Changing a minibinder against an Actinomycetota transposase

The target was a transposase from Actinomycetota, possibly just one domain of it: MPKPYPRELGDDVVRVARDRGPGVTVEEVAKDFGVHPMTLFKWLRQAEIDEGVKPGVSGGESAELGEARRRIKLLEQENEVLRRAAAYLSQASPPGKGSTRS

The starting design was a 75-residue minibinder: SKEKEKELRALYERLILLYELLGIYWRRFIYFVNVDDPNVSPEQRKKLIRQYAFDISDAREQIKETKEEIEKLEQ

Backbone model:
């Protein structure tokens, strides 16, 4: 039997990753299947776009770029929240940035 | 041009992937800073915290570089 087509492998790995239990990371799933974590993240994002869960491709280049910019802004906001949470939970002496929060 | 548009789409895709990865590194950093996992020795815990701190810094640098490339193309 020839090796599975990469798309079929990708679909199976995406399904396992989305159904993973608490404490199992995407990188652990990627390692189990011999796939680089960046590749698995790329497949997960594409699967969400294909399913219509996230806005993305289909409306042409201008719409595609607009949706990408919107996604980036949401991710920037999420990452800023995480950065501030890390600073708060660490309780280290703040080096000049810990006095205000937005 | 078509080459510029293709390059720009690739840079946006890279930026999205970098931000997603950065979020995972932050969550792992926060986890090990706040959780004493019984399956991880104190020595390994410290090593993981330092590794994820480095991964965060590295991802942020790559994001900065990718944003700069996008700005040049969009001028």
């Amino acid at each position: 039997m020839p090796k599975p087509y990469p798309r079929e492998l990708g679909d199976d790995v995406v399904r396992v990753a989305r159904d993973r239990g608490p404490g199992v990371t995407v990188e652990e799933v990627a390692k189990d299947f011999g796939v680089h974590p960046m590749t698995l993240f790329k497949w997960l994002r594409q699967a969400e776009i294909d399913e219509g869960v996230k806005p993305g491709v289909s409306g042409g280049e201008s719409a595609e770029l607009g949706e990408a910019r919107r996604r980036i802004k949401l991710l920037e906001q999420e990452n800023e929240v995480l950065r501030r949470a890390a600073a708060y939970l660490s309780q280290a002496s703040p080096p000049g940035k810990g006095s205000t929060r937005s | 041009s078509k080459e510029k548009e293709k390059e720009l789409r690739a840079l946006y895709e890279r930026l999205i992937l970098l931000y997603e990865l950065l979020g995972i590194y932050w969550r792992r950093f926060i986890y090990f800073v706040n959780v004493d996992d019984p399956n991880v020795s104190p020595e390994q815990r410290k090593k993981l915290i330092r590794q994820y701190a480095f991964d965060i810094s590295d991802a942020r640098e790559q994001i900065k570089e990718t944003k700069e490339e996008i700005e040049k193309l969009e001028q």

The site lay mostly along a target helix running from about E61 to S90, where nonpolar residues (L65, A68, I72, L75, L82, A86, L89) were flanked by charged ones. Target M38, F41, K42 and R45 formed a neighboring patch. Binder helix 1, which held every changed position, made most of the contacts, and helix 2 added salt bridges. All structures and binding effects here came from computation, so please don't take them as experimental results.

1. The first mutant was E20Y. Binder E20 formed a salt bridge with target R71 and lay against L75. The predicted verdict on binding was much worse, so the starting design was kept. The mutant could not be placed reliably on the target. Losing the charge pair and adding a bulky ring may both have hurt.

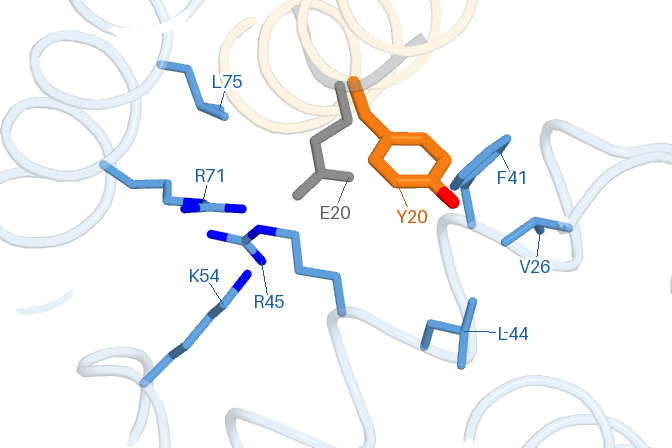
E20Y overlaid on the earlier pose near target F41, R45, R71 and L75, with the old side chain gray, the new one orange and target residues blue. Throughout, dashed lines are the polar contacts of just the one model drawn; the text follows the consensus of the predictions, so the two can differ.

2. E20I replaced the same glutamate, the partner of target R71, with a branched hydrocarbon. The computed call was far weaker binding than for the best design so far. Again no dependable pose emerged. Since a smaller side chain fared badly too, the missing carboxylate seemed a likelier cause than bulk alone.

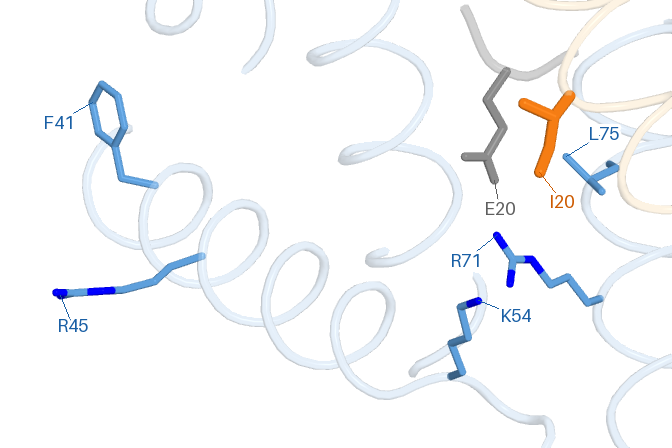
E20I beside target F41, R45, R71 and L75.

3. I16Y changed a binder residue nestled among target R45, A68, R71, I72 and L75. With tyrosine there, predicted affinity fell sharply. The pose was too uncertain to read contacts from, but the ring was probably too large for this enclosed spot.

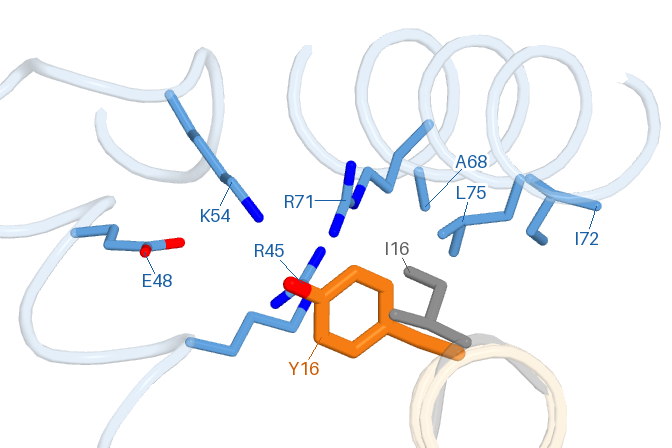
I16Y overlaid on the earlier pose among target R45, A68, R71, I72 and L75.

4. F29Y added a hydroxyl to a binder ring resting on target A86. This sequence was predicted to bind about as tightly as before and was not kept. Y29 still met A86, although the pose shifted, binder L17 left target M38 and K42, and binder R28 lost its hydrogen bond to target T25. The hydroxyl apparently added little.

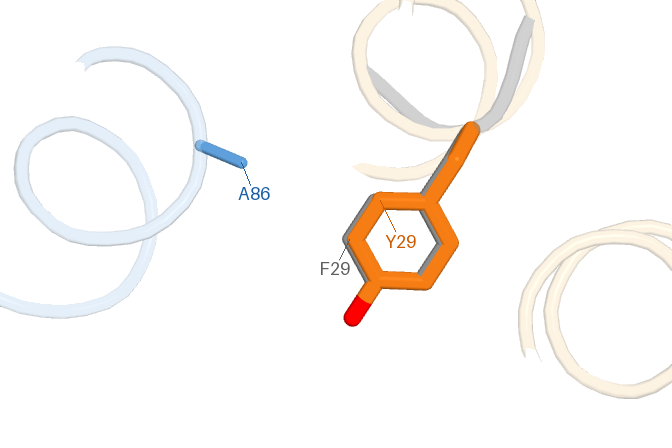
F29Y at target A86, with the old binder overlaid on the new pose.

5. W26M put a flexible chain in place of the binder tryptophan covering target L82, R83 and A86. The change weakened the modelled complex. M26 reached target N79, L82 and R83 but not A86. Among other losses, binder G23 gave up its backbone hydrogen bond to N79, and binder I30 left L82. A broad ring probably supported this region better.

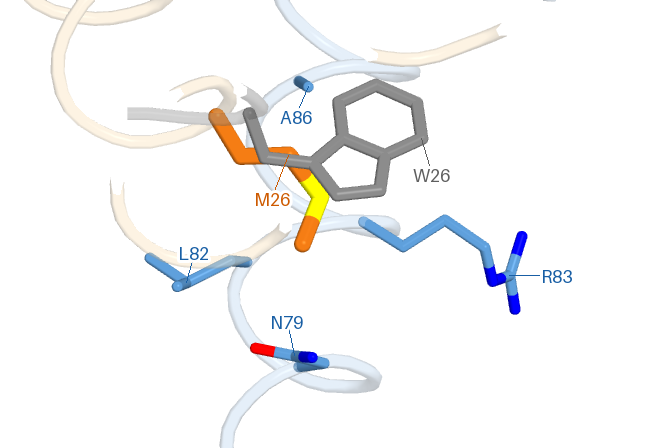
W26M with target N79, L82, R83 and A86.

6. I16L kept the size but moved the branch of the binder side chain lying between target R45, A68, R71, I72 and L75. The verdict was worse predicted binding. L16 retained A68, R71 and I72 but missed R45 and L75, suggesting that shape mattered here as well as hydrophobicity.

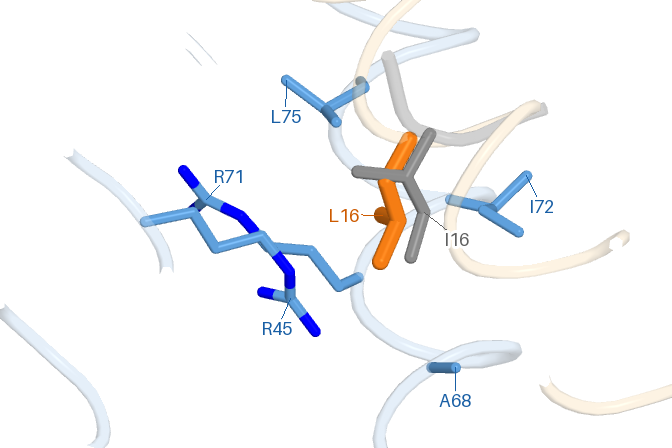
I16L among target R45, A68, R71, I72 and L75.

7. This mutant paired E5R with E20D. Binder E5 touched the like-charged target E61, while E20 bridged to target R71 and contacted L75. Binding was computed to be far weaker than for the best design so far, with no trustworthy pose. Aspartate may have been too short to reach R71, but its effect could not be separated from that of E5R.

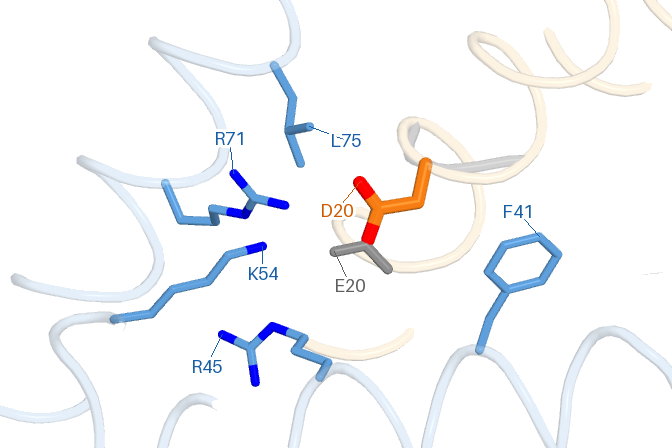
E20D overlaid on the earlier pose near target R45, R71 and L75.

8. I16F and W26E came together, altering the binder's contacts around target A68 and I72 and across L82, R83 and A86. With both changes, expected affinity dropped steeply. No reliable placement was found. Crowding at position 16 would fit the I16Y result, though removing the tryptophan could also have contributed.

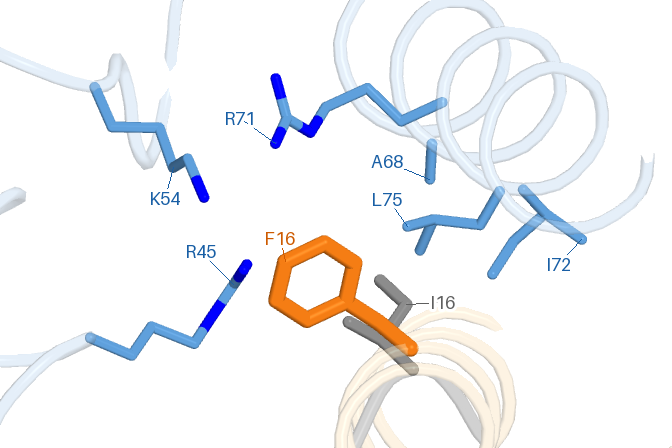
I16F among target R45, A68, R71, I72 and L75.

9. L21V shortened a binder residue touching target F41, and W26Q replaced the ring over target L82, R83 and A86. The sequence was predicted to bind more loosely. V21 kept F41 and added target M38, whereas Q26 held only L82. Binder E20 gained a salt bridge to target R45, but binder R28 lost its hydrogen bond to target T25. Reduced coverage at position 26 was a plausible cause, though not isolated.

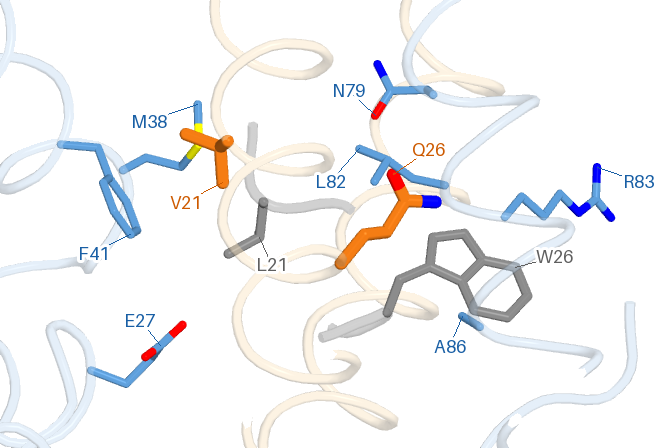
W26Q and L21V with target M38, F41, L82, R83 and A86.

10. L15I and I24L swapped isomers at binder positions touching target I72 and F41, respectively. The modelled complex stayed about as strong, and neither change was kept. Both new residues retained their partners, although binder R28 lost its links to target T25 and E27. These positions seemed less particular about branching than position 16.

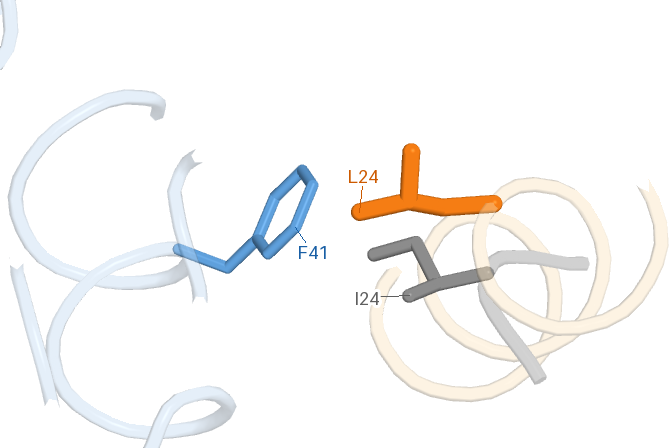
I24L against target F41.

11. This mutant combined R9N, W26E and N34S. Binder R9 lay along target E61, E64 and L65, with a salt bridge to E64; W26 covered target L82, R83 and A86; and N34 touched target L89. Predicted binding held steady, so the starting design remained. In a shifted pose, N9 only grazed E64 and L65, E26 kept just L82, and S34 brushed L89. These thinner contacts did not explain the result.

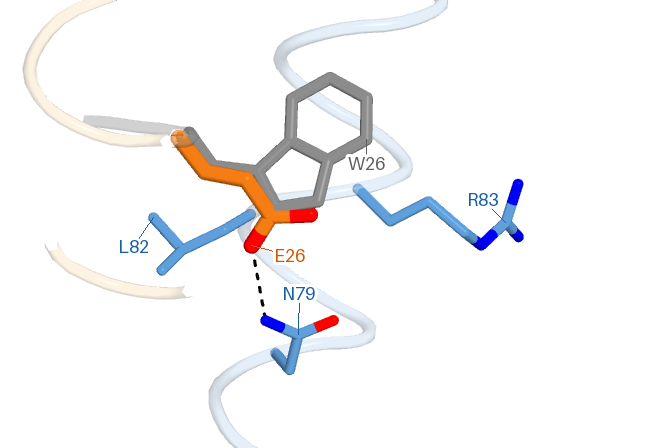
W26E near target N79, L82 and R83, with the old binder overlaid on the new pose.

12. I16D, E20Q and W26K changed the binder's packing around target I72, its salt bridge to R71 and its ring over L82. The computed call was roughly level with the best design so far, which was retained. However, the binder sat in a different pose: D16 and K26 had no consistent partners, and Q20 just skimmed target A86. The result therefore said little about tolerance within the original arrangement.

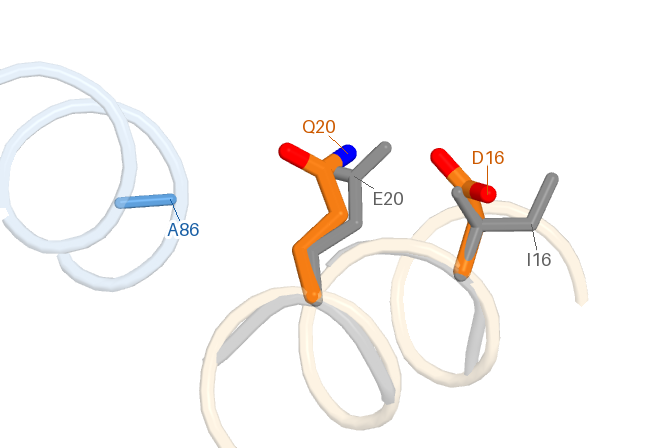
I16D and E20Q with target A86, the old binder overlaid on the new pose.

13. I30L altered a binder residue touching target L82 and A86. With leucine, predicted affinity fell. L30 kept A86 but lost L82, and binder L17 and R28 lost contact with target K42 and T25, respectively. Isoleucine's branch near the backbone probably fitted against L82 better.

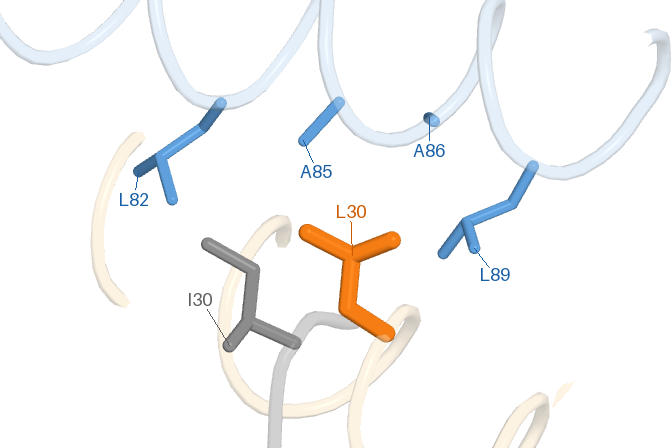
I30L beside target L82, A85, A86 and L89.

14. R27E reversed the charge of a binder residue that paired with target E78 and leaned on L82. The sequence was expected to bind less tightly. Its pose was uncertain, but turning an attraction to E78 into a repulsion was the likely reason.

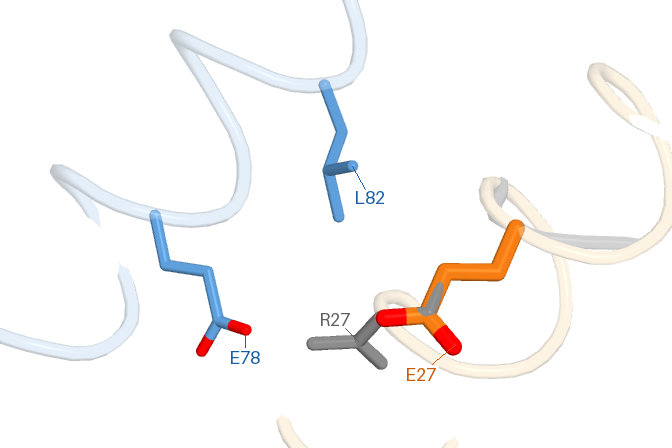
R27E overlaid on the earlier pose near target E78 and L82.

15. L18F enlarged the binder residue resting on target M38. The change left the modelled complex weaker. No dependable pose was available to explain why, though the rigid ring may have lacked room.

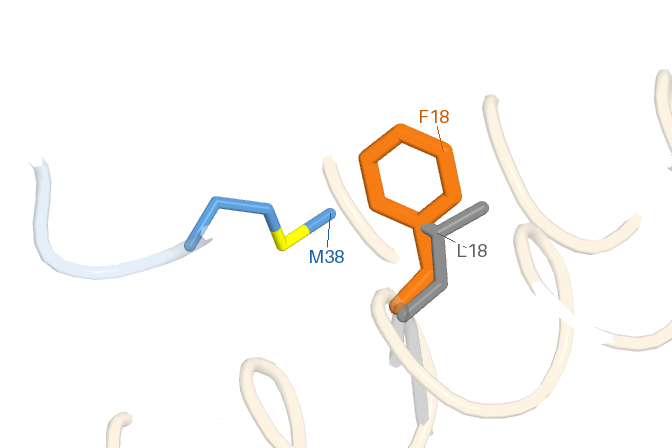
L18F overlaid on the earlier pose at target M38.

16. L15I returned alongside L17M. Binder L15 touched target I72, and L17 touched target M38 and K42. The verdict was essentially unchanged predicted binding, and the pair was not kept. I15 still met I72, M17 had no lasting contact, and binder I24 left target F41. The contacts of positions 17 and 24 therefore seemed to contribute little.

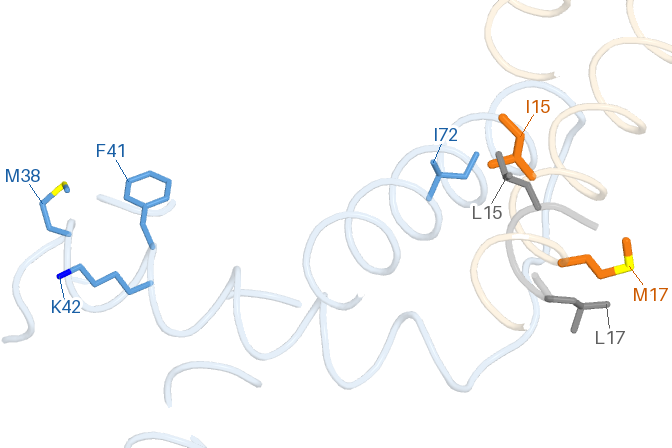
L17M and L15I with target M38, F41, K42 and I72.

17. N34S, this time alone, shortened the binder residue next to target L89. Computed binding improved on the best design so far, and the change was carried forward. S34 still touched L89. Binder L17 left target M38 and K42, I24 moved from target F41 to E27, and R14 came near the like-charged target R45. Serine may have fitted more easily beside L89, but the contacts gave no clear explanation.

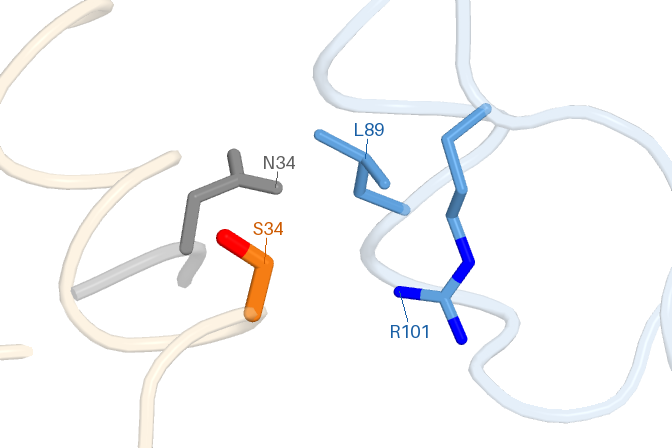
N34S with target L89 and R101.

18. G23A and W26Y were made on the N34S design. Binder G23 had a backbone hydrogen bond to target N79, and W26 covered target L82, R83 and A86. With this pair, predicted affinity rose, and both were kept. A23 and Y26 preserved those contacts in a shifted pose, and binder R27 regained the salt bridge to target E78 seen at the start. Alanine may have steadied the helix while tyrosine maintained aromatic coverage, but neither was tested alone.

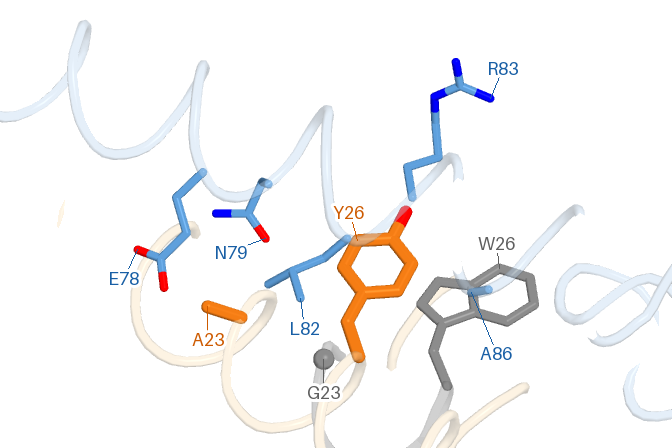
W26Y and G23A with target E78, N79, L82, R83 and A86.

19. E5L, Y19E and V33L were added to that design. Binder E5 sat near the like-charged target E61, and V33 touched target L89. Y19 lay against target I72, L75, E76 and N79, with a hydrogen bond to E76 and a backbone one to N79. Together the changes strengthened the modelled complex and were kept. The pose shifted, with L5 resting on E61 and L33 on L89. E19 retained L75 and the backbone bond and gained a further hydrogen bond to N79, despite sitting near the negative E76. Relief of repulsion at position 5 or the new bond could have helped, but the credit could not be divided.

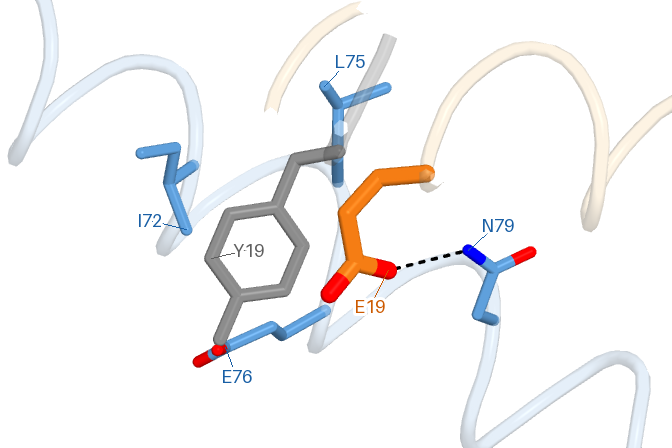
Y19E with target I72, L75, E76 and N79.

The best design overall carried E5L, Y19E, G23A, W26Y, V33L and N34S: SKEKLKELRALYERLILLEELLAIYYRRFIYFLSVDDPNVSPEQRKKLIRQYAFDISDAREQIKETKEEIEKLEQ

It was predicted to bind far better than the starting design, and its interface was modelled with confidence.

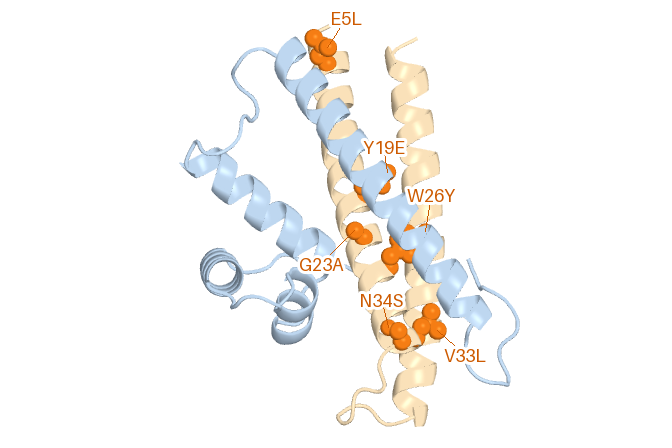
The whole final complex, with the target pale blue, the binder pale orange and side chains that differ from the start as orange spheres.

So what did this target want? The predictions favored a binder helix following the target's nonpolar stripe, with matching charges alongside. In this pose, the center was best served by isoleucine at binder position 16, against target A68, R71 and I72, and glutamate at 20, which ended up paired with target R45 and R71. Farther along, they favored an aromatic ring at 26 over target L82, R83 and A86, arginine at 27 facing target E78, and isoleucine at 30 against L82.

Serine at binder position 34, beside target L89, was the only change shown to improve predicted binding by itself. Alanine at 23 and glutamate at 19, both at target N79, were favored only within combinations, as were tyrosine at 26 and leucines at 5 and 33. Binder positions 15, 17, 24 and 29 accepted conservative changes without predicted gain.

The predictions argued against rings or leucine at binder position 16, hydrophobic residues at 20, phenylalanine at 18, methionine at 26, a negative charge at 27 and leucine at 30. Where drastic changes at the center appeared harmless, the binder had moved, so the pose is worth checking before calling any position tolerant.